How can a small binder hold a surface where greasy side chains lie right beside acidic ones? The hydrophobic groups favor burial, while the carboxylates are costly to strip of water unless they find a partner. That was the problem posed by a site on molybdopterin-guanine dinucleotide biosynthesis protein B from Gemmatimonadota.

The target sequence: MPASEMPPVLSIVGKKNSGKTTLLVALCAELGRRGYRVATVKHGHHAFEIDQPGRDSWRHFHEGGARAVLMVSAGKVALMRRFDTEPDPESLILQHYAGGEYDLVLIEGYKRGPFPKVEVFRRSQQERPVHDPGDAAAAALFLAIVTDDPALEAACEVIPLDPGDAAGSHVQRLAAMVEERILSGSGHAA

The starting nanobody: QVQLQESGGGLVQAGGSLRLSCAASGNIDDGFYMGWYRQAPGKEREFVAGIIRDGTSYADSVKGRFTISRDNAKNTVYLQMNSLKPEDTAVYYCAARPLGEYKRYWGQGTQVTVSS

Predicted complex (target, then binder):
């Protein structure tokens, strides 16, 4: 129950279909295996639906017009809320994830946000990464690019995707970098 | 690089109030997580309160008694401390964490002493 400051935050960014979700999921699982408690944020601009049409909670929200639905079950809680103005991820992370329960927050997306970033870039699918070494201030936020083009010139570490390893040596390397640069000195015990 | 200077500490009787201020040399804005911490003699430095944009967070021991706020035009963060208790006696530190970094910048601290 100890209160704590805002946890460290890392954005996983890249173009649509670059593999952001795949990398985020793999990194989250690997950090969890190493004993870290990871929370996530999915940042997007399109409407979403987590609930299924016709279920009780869906009807509360969509048919009844409830401003919020809190679902409680053994082992988990879900909250769906309406907002008049889109909240920023920074404030939401402080509100929901600052409390000592989490060692790290991973955001999928939010490429223009203020947080340090890892990019997933596939040369086979796009011409240029989001990372732009010509924009020094923005480039300074990038910790690494995970890419199928290991010859990519970047102002940050370039981590090759490992096409022959489903467990992914790139995930192991990224997790080690996150431990060293972000999580060192946390005192966390598994 | 941000330099921080705290002020407003002092001696106060239990039940009293103090307002701490933290003036920043660099421009603090919505890209900064700002916080107050305290350290009693012989103890580890502990979190008291934090603020980013409109969001705030408080240690359980101070909830309902302390309020953090910021005035970006004055480049200043405040800690309003009400209903003070002797256990609130500590050196209070202001800290800044730019959201693009993982390290914090610290002020020099201001002493708060609450007598019974």
């Amino acid at each position: 129950m100890p209160a704590s400051e805002m946890p460290p935050v890392l954005s996983i960014v890249g173009k649509k279909n670059s593999g952001k979700t795949t990398l985020l999921v793999a990194l989250c699982a690997e950090l969890g295996r190493r004993g870290y408690r990871v929370a996530t944020v999915k940042h997007g601009h399109h409407a979403f639906e987590i609930d299924q049409p016709g279920r009780d909670s869906w009807r509360h929200f969509h048919e009844g017009g409830a401003r919020a639905v809190l679902m409680v079950s053994a082992g988990k809680v879900a909250l769906m809320r309406r907002f008049d103005t889109e909240p920023d991820p920074e404030s939401l992370i402080l509100q929901h994830y600052a409390g000592g329960e989490y060692d790290l927050v991973l955001i999928e997306g939010y490429k223009r946000g203020p947080f340090p970033k890892v990019e997933v870039f596939r040369r086979s699918q796009q011409e240029r990464p989001v990372h732009d070494p010509g924009d020094a201030a923005a480039a300074a936020l990038f910790l690494a690019i995970v890419t199928d083009d290991p010859a990519l010139e970047a102002a940050c570490e370039v981590i090759p995707l490992d096409p022959g390893d489903a467990a992914g040596s790139h995930v192991q390397r990224l997790a080690a970098m996150v431990e060293e640069r972000i999580l060192s000195g946390s005192g966390h015990a598994a | 690089q941000v330099q921080l200077q705290e002020s407003g500490g002092g001696l106060v009787q239990a039940g009293g109030s103090l307002r701490l201020s933290c003036a920043a040399s660099g421009n603090i804005d919505d890209g900064f997580y700002m916080g107050w911490y305290r350290q009693a003699p012989g103890k580890e430095r502990e979190f008291v309160a934090g603020i980013i944009r409109d969001g705030t967070s408080y240690a359980d021991s101070v909830k309902g008694r302390f309020t953090i706020s910021r005035d970006n035009a004055k480049n200043t963060v405040y800690l309003q401390m009400n209903s003070l208790k002797p256990e609130d006696t500590a050196v209070y530190y202001c800290a800044a964490r730019p959201l693009g970094e993982y390290k914090r910048y610290w002020g020099q601290g201001t002493q708060v002493t609450v007598s019974s």

Residues are numbered sequentially along each chain, without an antibody numbering scheme. All the structures and binding outcomes here came from computation, and none was measured.

At the outset, the binder's CDR2 faced target D88, E90 and L94, while CDR3 reached from the target's N-terminal segment to its loop around P114. Each variant was compared with its parent, the best design up to that point.

## Variant 1: T56A+R97H+L99N

These swaps together ranked far worse, and the variant had no reliable pose. Binder R97 had formed a salt bridge with target E5, L99 had nestled against M6, E90, P114 and F115, and T56 had only grazed L94. Losing charge or hydrophobic burial could have hurt, but the effects could not be separated.

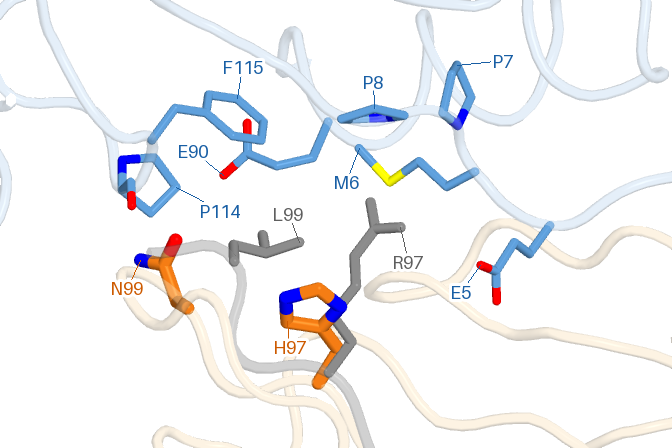
R97H and L99N overlaid on the parent's pose near target E5, M6 and F115, with old side chains gray, new ones orange and target residues blue. Dashes in these pictures mark polar contacts in a single prediction; only those that persist from model to model count as bonds in the text.

## Variant 2: Y33H+Y58S+G100R

This combination was predicted to bind far more weakly. Binder Y33 had rested on target E5, M6 and L94, G100 had made a backbone hydrogen bond with P114, and Y58 had no lasting contact. No dependable pose emerged. Arginine may have crowded the glycine's position, though either tyrosine swap could also have contributed.

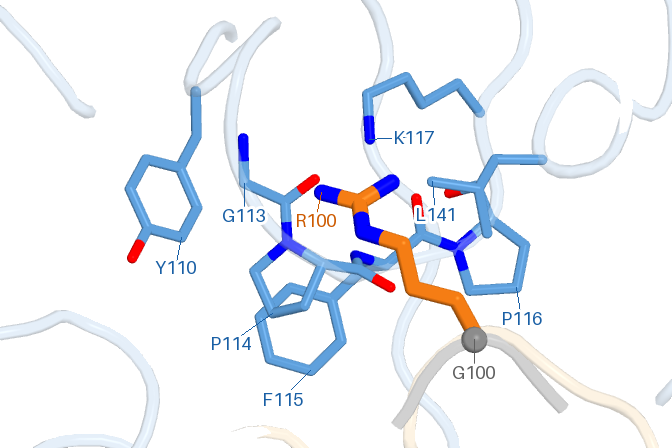
G100R overlaid on the parent's pose near target P114, F115 and P116.

## Variant 3: R97L

The predicted effect of R97L was strongly negative, and the binder could not be placed with confidence. Leucine could supply neither the arginine's salt bridge to target E5 nor its hydrogen bonds to the M6 and P7 backbone. This parent apparently relied on some of those interactions.

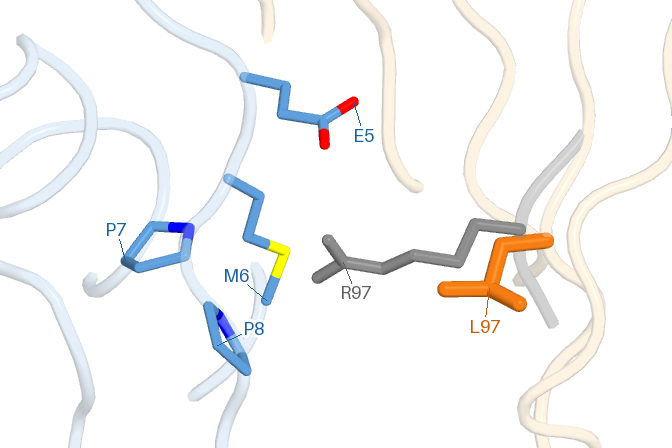
R97L overlaid on the parent's pose beside target E5, M6 and P7.

## Variant 4: R53D

R53D was expected to reduce affinity sharply. The binder's arginine had formed salt bridges with target D88 and E90. Aspartate would bring a negative charge toward that acidic pair, plausibly explaining why no convincing pose remained.

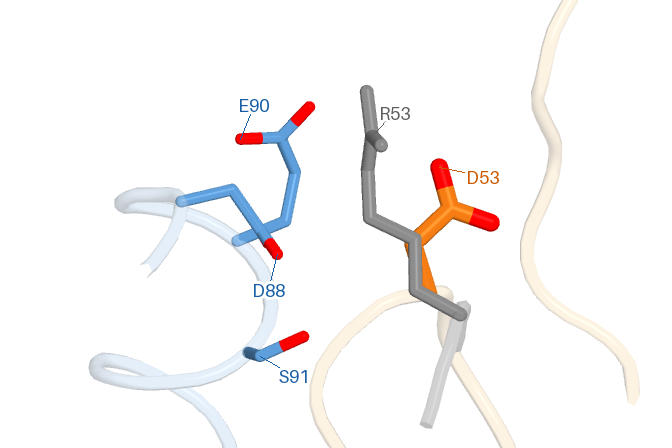
R53D overlaid on the parent's pose facing target D88 and E90.

## Variant 5: S57L

S57L ranked better and became the parent. Serine had touched target L94, and leucine kept that contact while also reaching S4, probably covering the hydrophobic patch more fully. The gain came even though binder R97 lost its salt bridge to target E5.

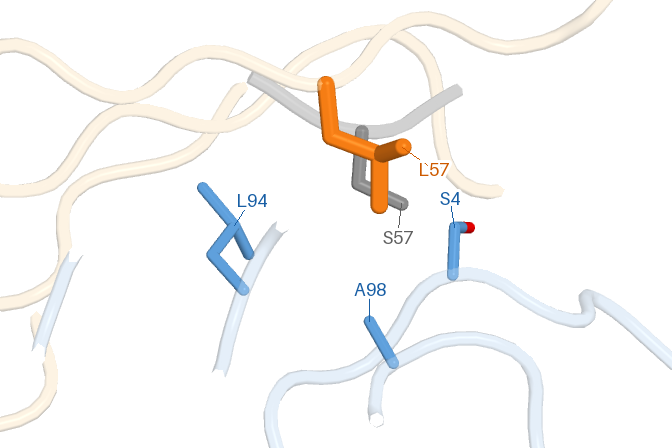
S57L beside target S4, L94 and A98.

## Variant 6: Y33F

With Y33F, the binder was predicted to bind much more weakly. Phenylalanine lay against target M6 and L94, as tyrosine had, so the local contacts did not explain the drop. Elsewhere, binder R53 lost its salt bridge to target D88, and G100 its hydrogen bond to P114. The hydroxyl may have helped indirectly to seat the binder.

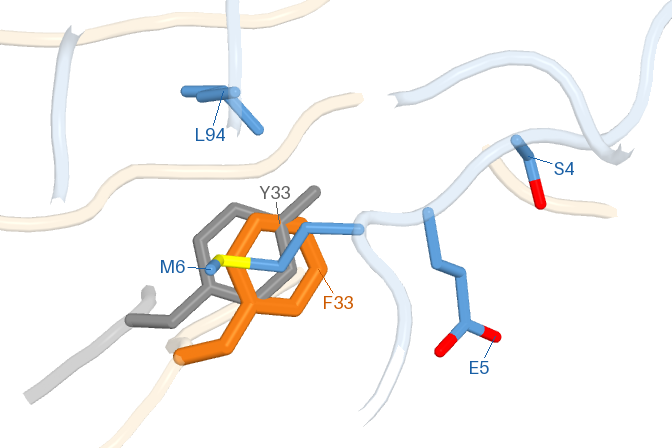
Y33F near target M6 and L94.

## Variant 7: R53S

R53S ranked far below the parent and yielded no trustworthy pose. Serine added no repelling charge, but it gave up the packing and salt bridges with target D88 and E90. Taken with R53D, this suggested that the acidic pair needed a long, positive partner.

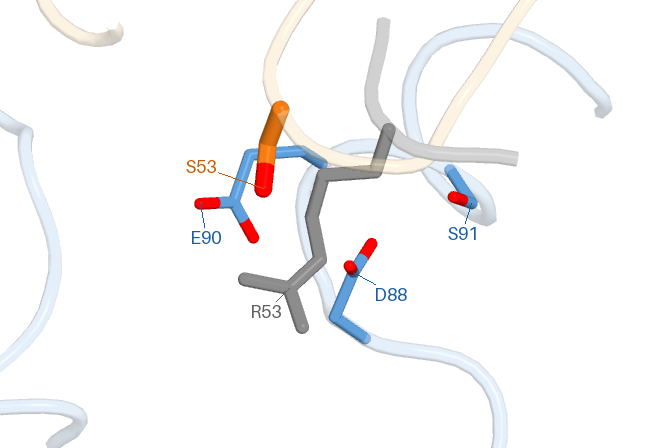
R53S near target D88, E90 and S91.

## Variant 8: D29N

The predicted effect of D29N was negative. Neither residue at this CDR1 position held a steady contact, yet the pose shifted, for reasons that were unclear. Binder D30 now touched target P114 and R53 hydrogen-bonded to Y110, but binder D54 came near the like-charged target D88. The binder's R53 salt bridge to D88 disappeared, as did its hydrogen bonds from G100 to P114 and Y102 to V9.

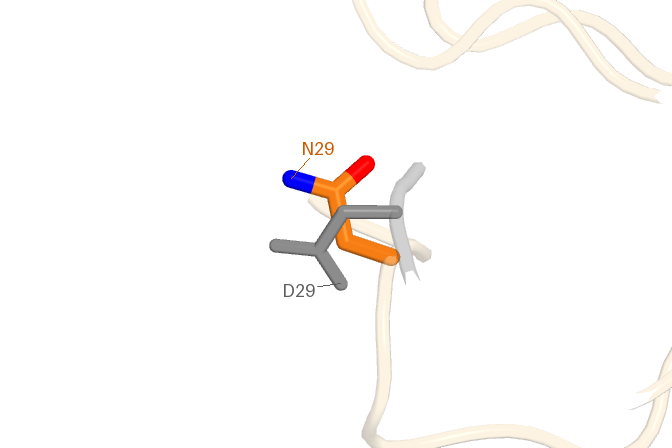
D29N, with no target residue near enough to be drawn.

## Variant 9: F32Y+G55S+R97L

This set was expected to enhance affinity, and all of it was carried forward. Binder position 32 stayed clear of the target, while S55 packed against target S91 in place of glycine's backbone hydrogen bond. L97 kept the contact with target M6 but gave up the hydrogen bonds to the M6 and P7 backbone.

R97L alone had ranked far worse in the starting design. In this parent, however, the arginine had already lost its salt bridge, so replacing it may have cost less. The accompanying swaps might also have compensated, and no single one could be credited.

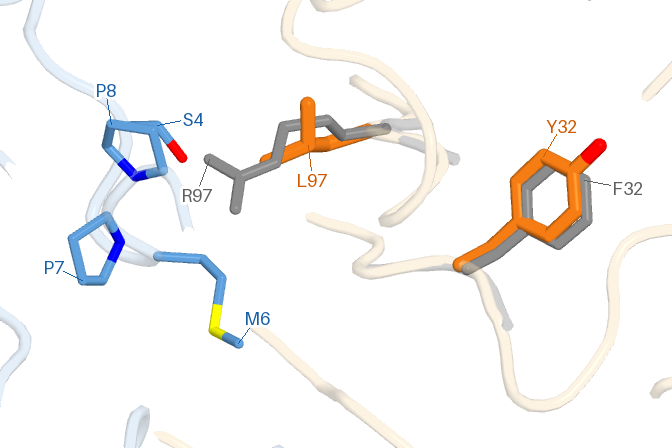
R97L and F32Y, shown with target S4, M6, P7 and P8.

## Variant 10: L99D

L99D ranked far worse. The binder's leucine had sat among target M6, E90, P114 and F115, whereas aspartate found no stable contact and the binder adopted a different pose. A carboxylate was probably ill suited to a largely hydrophobic patch bordered by a glutamate.

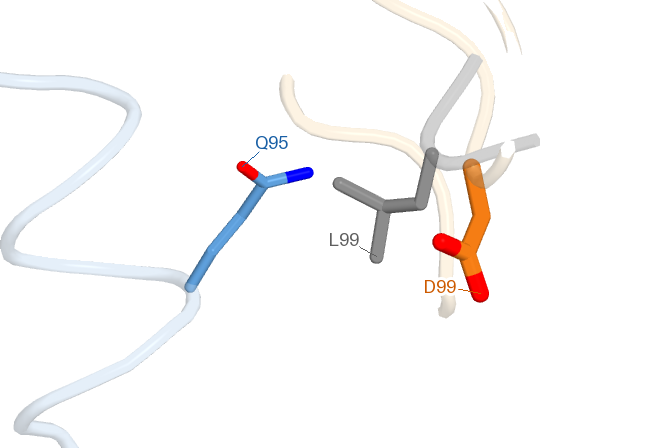
L99D near target Q95, with the parent overlaid on the new pose.

## Variant 11: Y102Q

Y102Q was predicted to bind far more weakly. The binder's tyrosine had packed against target P8, P116 and I182 and hydrogen-bonded to the V9 backbone. In a shifted pose, glutamine bonded instead to target R67 and the R82 backbone. Binder F47 and L57 left target E5, and R53 lost its salt bridge to E90. The new hydrogen bonds seemed a poor exchange for a well-seated ring.

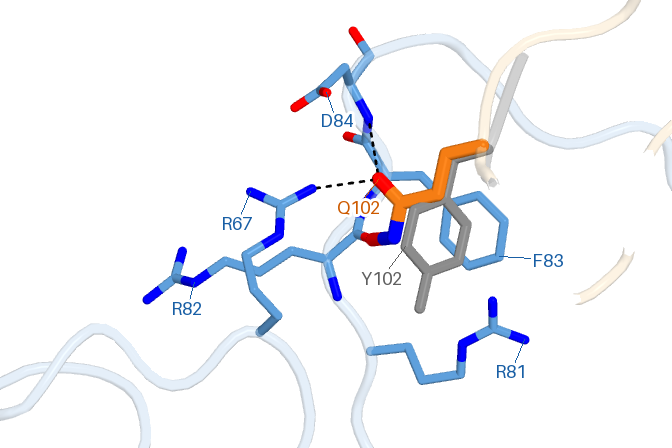
Y102Q near target R67 and R82, with the parent overlaid on the new pose.

## Variant 12: I52A

A large negative effect was predicted for I52A, and no credible pose was found. The binder's isoleucine had leaned on target E90 and L94. Alanine's lone methyl group was probably too small to fill that space.

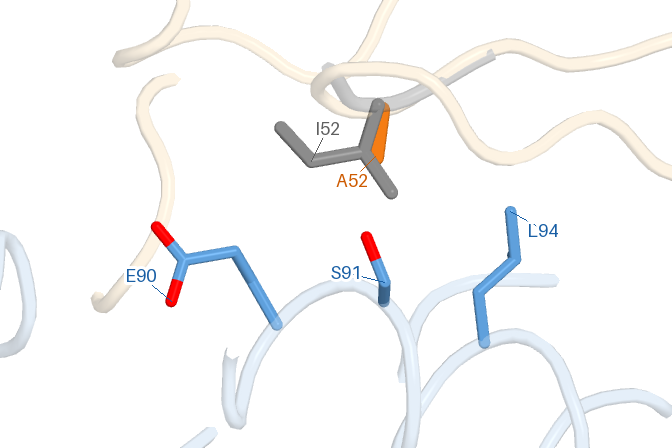
I52A overlaid on the parent's pose near target E90 and L94.

## Variant 13: I52V

I52V was predicted to bind more tightly and became the parent. Valine preserved the packing on target E90 and L94, although binder R104 lost a hydrogen bond to the target's P2 backbone. The contacts did not explain the gain; perhaps a slightly smaller branched side chain fitted more easily while retaining bulk that alanine lacked.

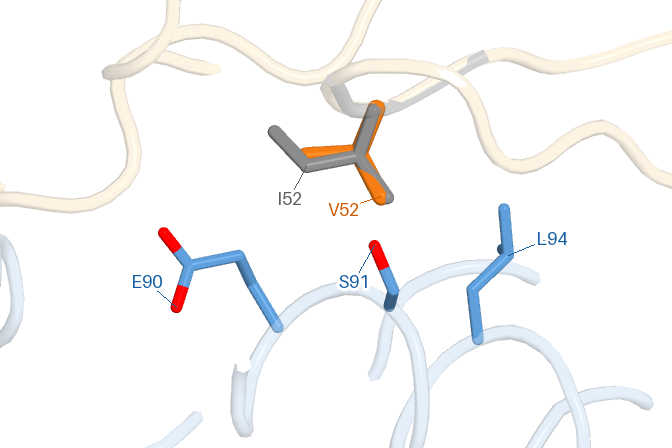
I52V against target E90 and L94.

## Variant 14: R104Y

R104Y was expected to reduce affinity greatly, and the pose became uncertain. The binder's arginine had only brushed target A3 through M6, so direct contacts hardly accounted for the loss. Its charge may still have complemented target E5, with which it had formed a salt bridge in the starting design.

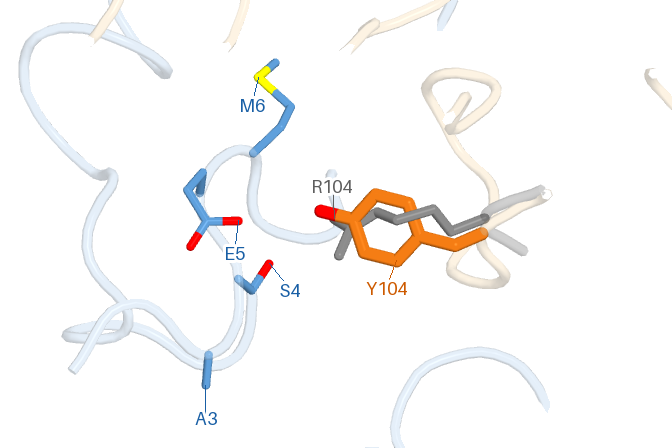
R104Y overlaid on the parent's pose near target A3, S4, E5 and M6.

## Variant 15: Y33K+L99F+Y102F

These swaps ranked far worse and left no reliable pose. Binder K33 would put a charge where tyrosine had covered target M6 and L94. F99 would add bulk beside target P114 and F115, and F102 lacked the hydroxyl that presumably bonded to the V9 backbone. Any of these could have been responsible.

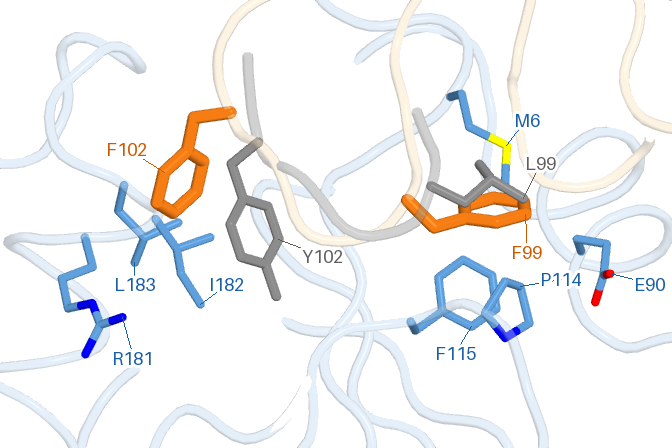
Y102F and L99F overlaid on the parent's pose near target M6, P114, F115 and I182.

## The resulting design

Variant 13 was the best overall, carrying F32Y+I52V+G55S+S57L+R97L. It ranked far better than the start, and its interface was predicted with confidence.

Its sequence: QVQLQESGGGLVQAGGSLRLSCAASGNIDDGYYMGWYRQAPGKEREFVAGIVRDSTLYADSVKGRFTISRDNAKNTVYLQMNSLKPEDTAVYYCAALPLGEYKRYWGQGTQVTVSS

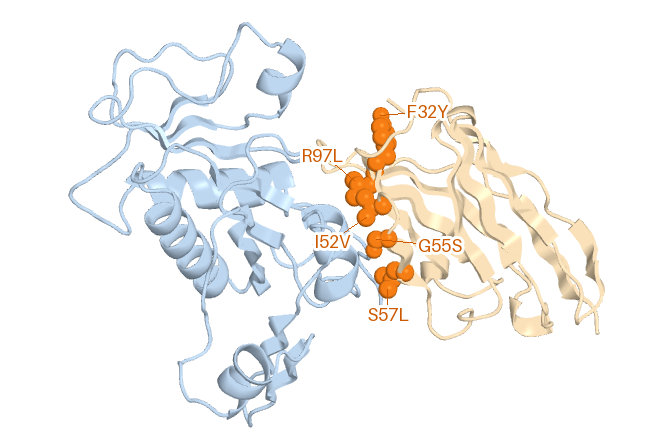
The final complex, with the target pale blue, the binder pale orange and side chains that differ from the start as orange spheres.

## What this target wants

The predictions favored hydrophobic cover for target M6 and L94, with charge placed to meet the acidic residues. Around L94, that meant tyrosine at binder position 33, valine at 52 and leucine at 57. Binder R53 paired with target D88 and E90, while framework Y37 hydrogen-bonded to E5.

In CDR3, the favored design had L99 between target M6 and F115, G100 bonding to the P114 backbone, and Y102 combining ring packing with a hydrogen bond to V9. Leucine at 97 was favored only in company with other swaps.

The predictions argued against an acid at binder position 53 or 99, serine at 53, alanine at 52, glutamine at 102 and removal of the Y33 hydroxyl. They also favored keeping D29 and R104, although both had little or no direct contact with the target when they were swapped.